# Designing a minibinder for an acyl-CoA thioester hydrolase

The target is an acyl-CoA thioester hydrolase from Ruminobacter.

Target sequence: MSHLYTFESHQKVQFYDCDPMGVVWHGNYLKYLEVARGEFLDFIGYGYRRIRDDGNFFPIVDERMKYLHSLRLGDEFTVVVYLDEYVNRLVHSFEIIRDGEICVKAKTVQVCLPVSGSELSFFMPQGFVNAVEALPGVSEKAGA

Starting binder: SKYTIEEIMEKYDLTTWFDANHNPVDVELELKDDSDEYDEDEYEEAEESFAEYLRSQGFEVLIN

Folding the sequences together gives this model.
Amino acid sequence: MSHLYTFESHQKVQFYDCDPMGVVWHGNYLKYLEVARGEFLDFIGYGYRRIRDDGNFFPIVDERMKYLHSLRLGDEFTVVVYLDEYVNRLVHSFEIIRDGEICVKAKTVQVCLPVSGSELSFFMPQGFVNAVEALPGVSEKAGA
Amino acid sequence: SKYTIEEIMEKYDLTTWFDANHNPVDVELELKDDSDEYDEDEYEEAEESFAEYLRSQGFEVLIN
């Protein structure tokens, strides 16, 4: 499997993330992915504010999570965001890693929905594609 | 429930699929160790325990 780009988000389990036994609530793993993706999009200069300002919404249309090991209160972890596709749809893969151990694997698929329309766009916005292709190596790997 | 989330995850990898509103619409358990003996009754109890765990978080869970 070949990823087009890799981004890391460093996070920590908060008290509010956990059940009474100190184990992260299942739904809060979704939040960790959302934070990491938001950081990545901000990093490339095309974050959710710009998506909205350019007249678009990027709804998630497919989301899957595989849980291998639980996270607990106080754990520090890295969400590794892998960019897989960006032209017709935005596809990310994720790994949550604690102390070198993969605890969660995930995948999300997003599409472009113009705010003024009711139909999904066939392509991601050109400005978004341009921002992604400005990352080192992305257009070369996408041609492979 | 019969098992805690930690007890389930000691033996199984858990996969959850979500709809566009982040609600679980399917779950799957897979033995971590291929050499462990498959036990249908244990699997069913573990799956139900996982669904109950998700419901305790406020999710609506449909198990097929």
């Amino acid at each position: 499997m070949s990823h087009l780009y890799t981004f890391e988000s460093h996070q920590k389990v908060q008290f509010y993330d956990c059940d009474p036994m100190g184990v992260v609530w299942h739904g809060n793993y979704l939040k960790y992915l959302e934070v990491a993706r938001g950081e990545f999009l901000d990093f490339i200069g095309y974050g959710y504010r710009r998506i909205r300002d350019d007249g678009n919404f990027f709804p998630i249309v497919d989301e899957r999570m595989k849980y291998l090991h639980s996270l607990r209160l106080g754990d520090e972890f890295t969400v590794v965001v892998y960019l897989d596709e960006y032209v017709n749809r935005l596809v990310h893969s994720f790994e949550i890693i604690r102390d070198g151990e993969i605890c969660v694997k995930a995948k999300t698929v997003q599409v472009c929905l113009p705010v003024s329309g009711s139909e999904l766009s066939f392509f991601m916005p050109q400005g978004f594609v341009n921002a992604v292709e400005a990352l080192p190596g992305v257009s070369e790997k996408a041609g492979a | 429930s019969k098992y805690t989330i930690e007890e389930i995850m000691e033996k199984y990898d858990l996969t959850t699929w979500f709809d566009a509103n982040h609600n679980p619409v399917d779950v799957e358990l897979e033995l971590k160790d291929d050499s462990d003996e498959y036990d249908e009754d244990e699997y069913e109890e573990a799956e139900e325990s996982f669904a109950e765990y998700l419901r305790s978080q406020g999710f609506e869970v449909l198990i097929n």

Every structure and binding effect described here is predicted by computation rather than measured.

## The binder's loop and first strand

Trial 1 makes A20D+H22M in a binder loop, and as far as binding goes, the pair is predicted to be neutral. Position 20 only grazes target I60 either way. H22 packs against target L30 and hydrogen-bonds to E63, whereas methionine rests on I60, which may offset the loss. The starting design remains the baseline.

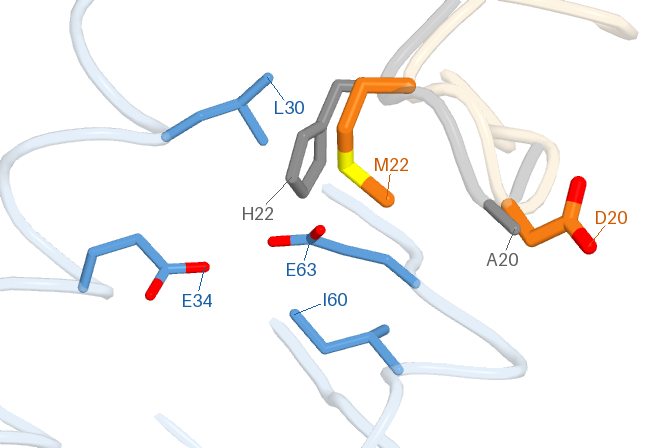
A20D+H22M beside target L30, E34, I60 and E63, with old side chains gray, new ones orange and target residues blue. Dashes in these pictures mark polar contacts in a single prediction; the discussion ignores those that don't recur across predictions.

Trial 2 makes T16V in the binder's first strand, and with it the binder is expected to outbind the baseline. The backbone hydrogen bond to target M65 stays, and valine adds packing against Y67. Replacing threonine's hydroxyl with a methyl keeps the branched shape that suits a strand and probably makes a better neighbour for the aromatic ring. T16V joins the baseline.

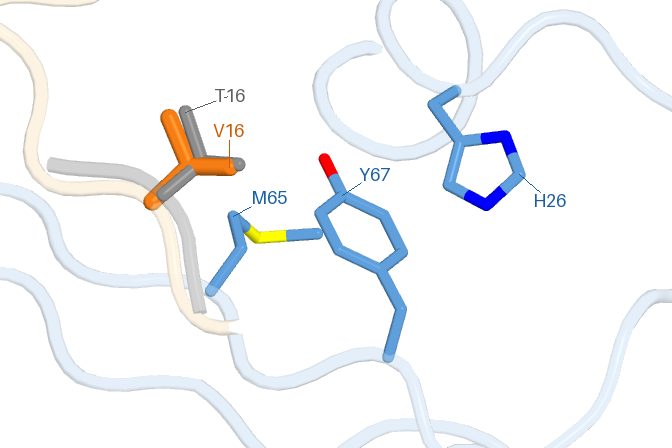
T16V beside target H26, M65 and Y67.

## The first helix and its surroundings

Trial 3 makes M9E+K32R, in the first helix and a loop, and the pair is detrimental to predicted binding. M9 packs among target H26, Y67, L68 and H69; glutamate trades this for hydrogen bonds to H26 and S70. R32 keeps lysine's hydrogen bond to the target's L68 backbone, while binder E6 loses its salt bridge to target R72. Lost nonpolar packing is a plausible cause, though neither mutation is tested alone.

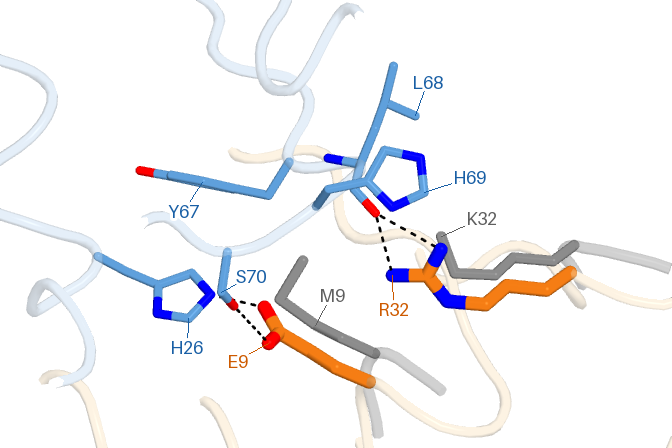
M9E+K32R beside target H26, Y67, L68, H69 and S70.

Trial 4 introduces I5S in the first helix, leaving predicted affinity about unchanged. Isoleucine packs against target H26, which the smaller serine hardly reaches, so this contact seems to contribute little. The baseline keeps I5.

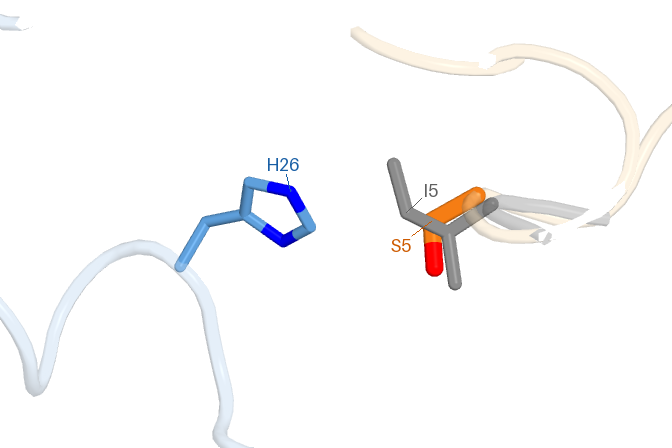
I5S beside target H26.

## The paired strands

Trial 5 makes L14M in the first strand, and the modelled interaction loses strength against the baseline. Both residues pack on target Y67 and pair with its backbone. Methionine also reaches target H26, and binder H22 gains a hydrogen bond to target E34. These contacts do not explain the decline, and L14 stays.

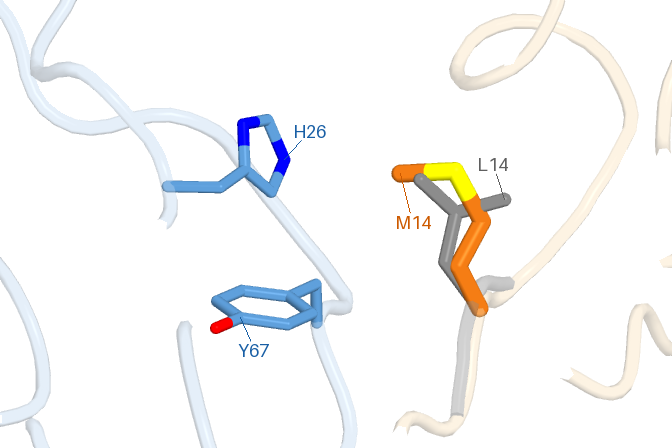
L14M beside target H26 and Y67.

Trial 6 combines D13I+L14A+T15V+F50R, which is predicted to be highly detrimental. In the baseline, binder strand residues 13 to 15 lie along target R64, K66, Y67 and L68, and F50 in the second helix packs on target H26. The variant cannot be placed reliably on the target. Shrinking L14 and putting a charge at position 50 could both hurt, but their effects cannot be separated from the others.

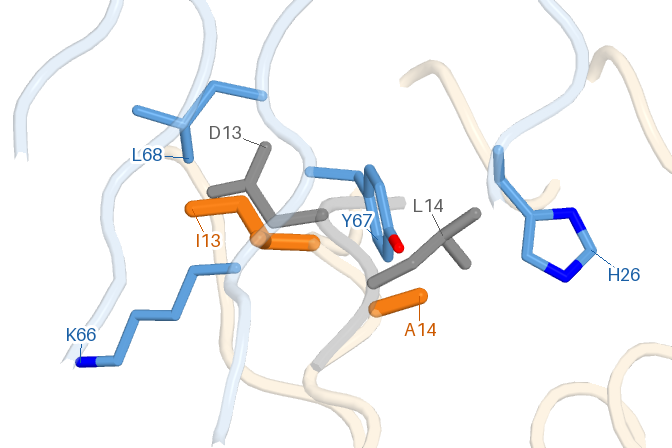
L14A and D13I beside target H26, K66, Y67 and L68.

Trial 7 makes D13E in the same strand, and the binder is expected to underperform the baseline. The longer acid keeps its packing on target K66 and L68 and adds a salt bridge to K66. Elsewhere, binder Y53 loses its hydrogen bond to the target's H26 backbone. The cause of the decline is unclear, but a new salt bridge evidently does not guarantee a gain.

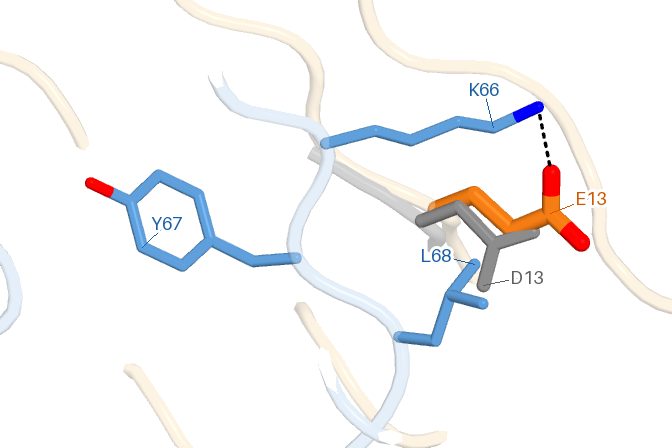
D13E beside target K66, Y67 and L68.

Trial 8 makes V16W+W17E+A20G+S56K, a set that is very damaging to predicted binding. In the baseline strand, V16 packs on target Y67 and W17 on R64, while A20 in the loop and S56 in the second helix only brush target I60 and W25, respectively. No dependable bound structure emerges. Tryptophan may crowd position 16, and glutamate removes the broad ring at 17, but neither can be singled out.

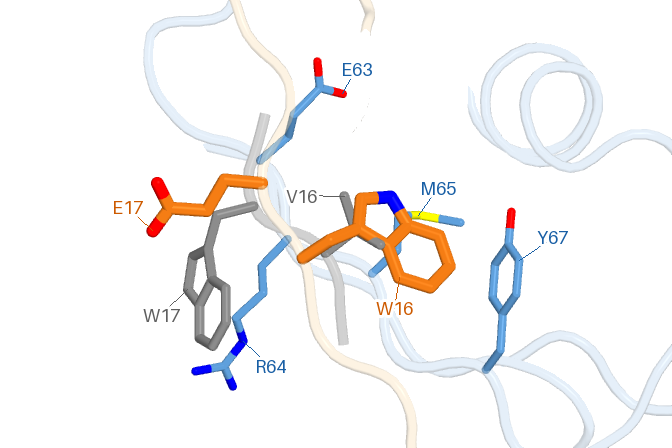
V16W and W17E beside target E63, R64, M65 and Y67.

## Side chains along the target's strand and loops

Trial 9 introduces M9H in the first helix, which lowers predicted affinity. Histidine hydrogen-bonds to target H26 and still packs on Y67, but gives up methionine's packing on H26, L68 and H69. Binder Y53 also loses its hydrogen bonds to target H26. Together with trial 3, this suggests that a flexible nonpolar chain fills the site better than a polar group.

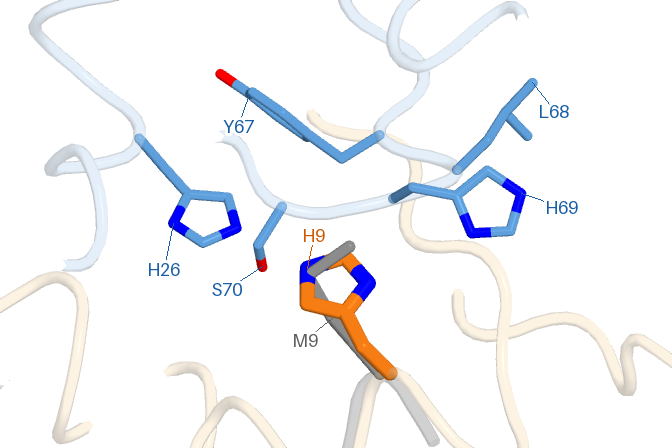
M9H beside target H26, Y67, L68, H69 and S70.

Trial 10 makes M9R+L14V, and the computed interaction loses much of its strength. These helix and strand residues both pack against target Y67 in the baseline, and the variant has no trustworthy placement. Adding a charge at one and shortening the other plausibly disrupts their shared nonpolar patch.

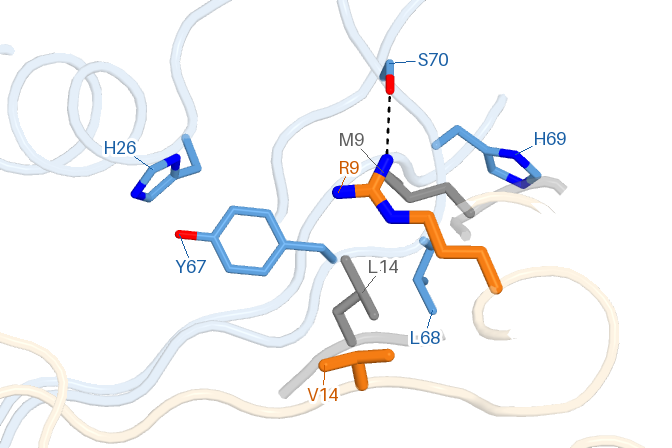
M9R+L14V beside target H26, Y67, L68, H69 and S70.

Trial 11 makes E6W in the first helix, and as far as predicted binding goes, it is detrimental. Tryptophan packs on target V23 as glutamate does, but cannot form the salt bridge to R72. The negative charge therefore seems more useful here than extra bulk.

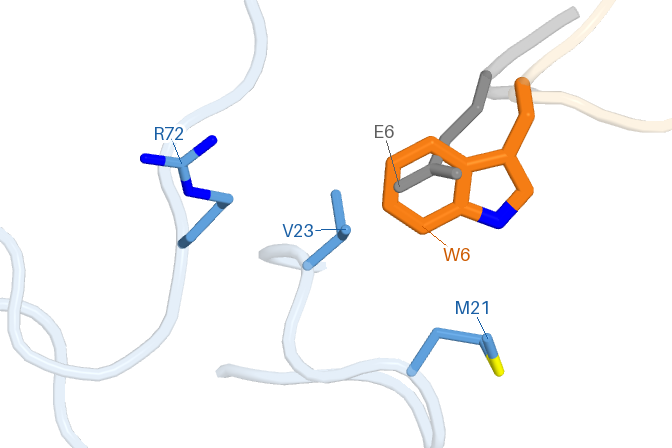
E6W beside target M21, V23 and R72.

Trial 12 makes L14A+F18K in the first strand, and the binder is expected to fall far below the baseline. L14 normally packs on target Y67, while F18 lies against L30, E63 and M65 and pairs with the E63 backbone. The variant's position on the target is uncertain. Removing large hydrophobic groups near both ends of the strand is a likely reason.

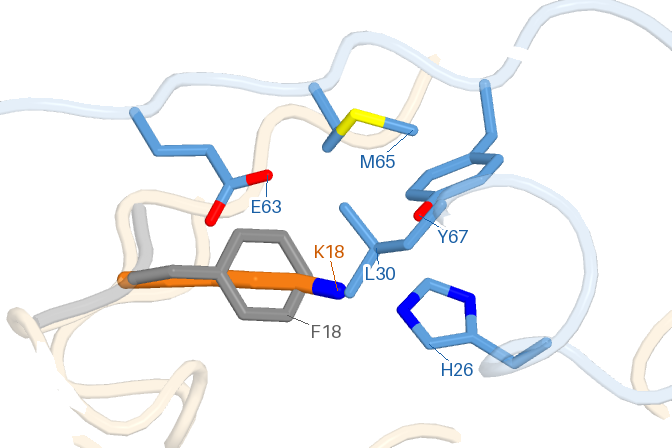
F18K beside target H26, L30, E63, M65 and Y67.

Trial 13 makes T15E in the same strand, which is neutral for predicted binding. Packing shifts from target R64 to K66, suggesting that the position has some freedom. Binder Y53 again loses its hydrogen bond to the target's H26 backbone, so that loss alone is a weak explanation for trial 7. The baseline keeps T15.

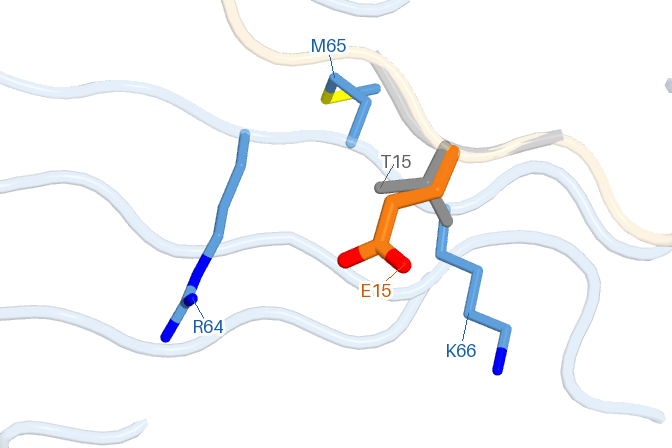
T15E beside target R64, M65 and K66.

## The second helix and the rest of the interface

Trial 14 introduces Y53W in the second helix, decreasing predicted affinity. Tyrosine packs on target W25 and H26 and hydrogen-bonds to both the backbone and side chain of H26. Tryptophan is larger and lacks the hydroxyl, so it may fit poorly, though the modelled complex is too uncertain to show how.

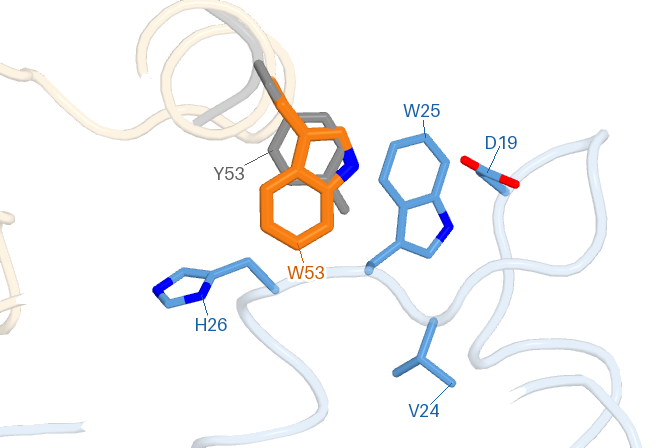
Y53W beside target D19, V24, W25 and H26.

Trial 15 makes E6D+F50Y, one mutation in each helix, and the predicted interaction gains greatly in strength. Aspartate keeps the salt bridge to target R72 but no longer packs on V23. Y50 preserves phenylalanine's packing on target H26 and adds a hydrogen bond to it, while binder Y53 loses its bond to that side chain. The new hydroxyl is an appealing explanation, but it is not tested alone. Both mutations enter the baseline.

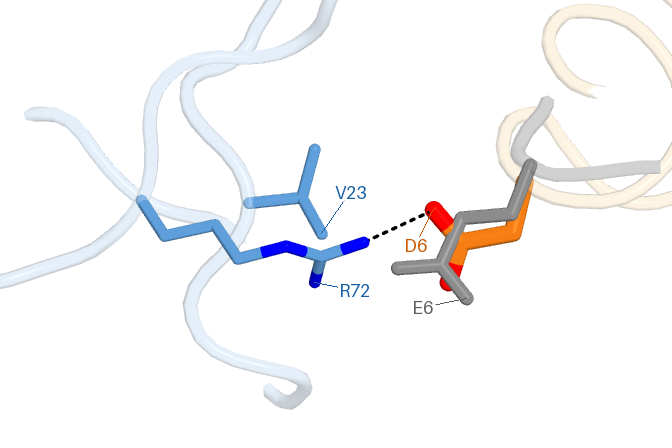
E6D beside target V23 and R72.

Trial 16 makes T15N+F18N+Y50R+Y53F, which is predicted to be strongly detrimental. In the strand, N15 leaves target R64, and N18 trades packing on L30 and M65 for an extra hydrogen bond to E63. In the second helix, R50 finds no stable partner, and F53 leaves target H26 and only skims W25.

Binder I5 and Q57 also lose contacts around target H26. Gains by binder D6, D13 and H22, with target S70, K66 and E34 respectively, do not compensate. The loss of aromatic packing at separate sites probably matters, though no single mutation can be blamed.

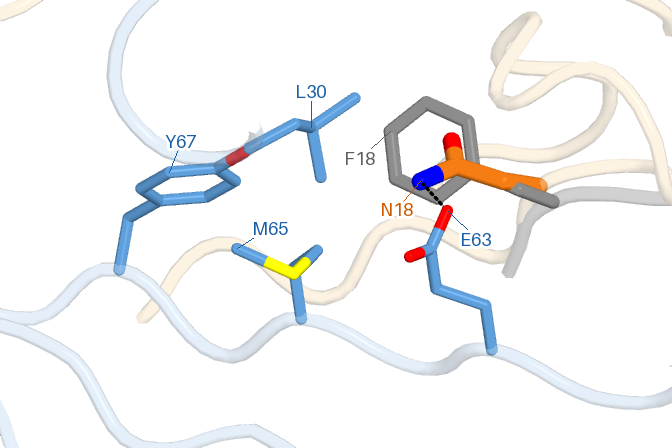
F18N beside target L30, E63, M65 and Y67.

Trial 17 makes D6E+A20S+H22R+V27I, and with these the binder is expected to outbind the baseline. E6 regains packing on target V23 and keeps the R72 salt bridge. In the loop, H22 only hydrogen-bonds to target E63, whereas arginine packs on L30 and E34 and forms salt bridges to both E34 and E63.

S20 just brushes target I60 and V61, and position 27, in the second strand, makes no lasting target contact before or after. A long positive side chain between two acids is the likeliest source of the gain, although it is not isolated. All four mutations are kept.

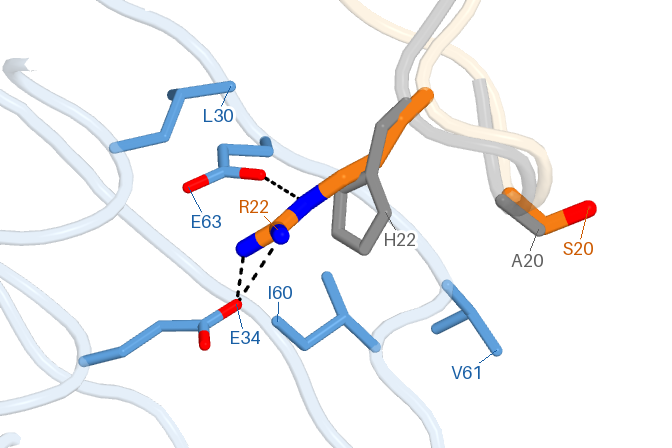
H22R and A20S beside target L30, E34, I60, V61 and E63.

## What this target wants from a binder

The best design comes from trial 17 and carries T16V+A20S+H22R+V27I+F50Y, with position 6 back to glutamate. It is predicted to bind far better than the starting design, through a confidently modelled interface.

Final binder: SKYTIEEIMEKYDLTVWFDSNRNPVDIELELKDDSDEYDEDEYEEAEESYAEYLRSQGFEVLIN

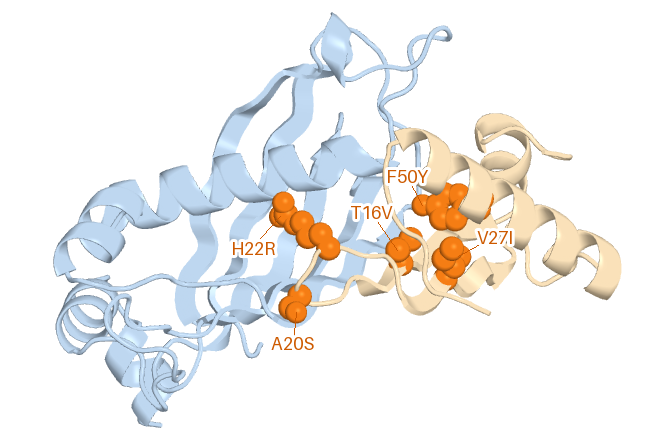
The final complex, with the target pale blue, the binder pale orange and side chains that differ from the start as orange spheres.

The predictions favor a binder strand whose backbone pairs with target E63, M65 and Y67. Nonpolar side chains support it: binder M9, L14 and V16 around target Y67, and F18 against target L30 and M65. Around target H26, they favor tyrosines at binder positions 50 and 53, which offer both packing and hydrogen bonding. Complementary charges complete the interface, with an acid at binder position 6 facing target R72 and probably arginine at 22 between target E34 and E63. The support for Y50 and R22 comes only from combined mutations.

Binder positions 5 and 15 tolerate the single substitutions tried. The predictions disfavor polar replacements for M9, tryptophan at 6 or 53, and even the conservative L14M and D13E. Above all, they disfavor stripping several hydrophobic or aromatic side chains from the interface at once.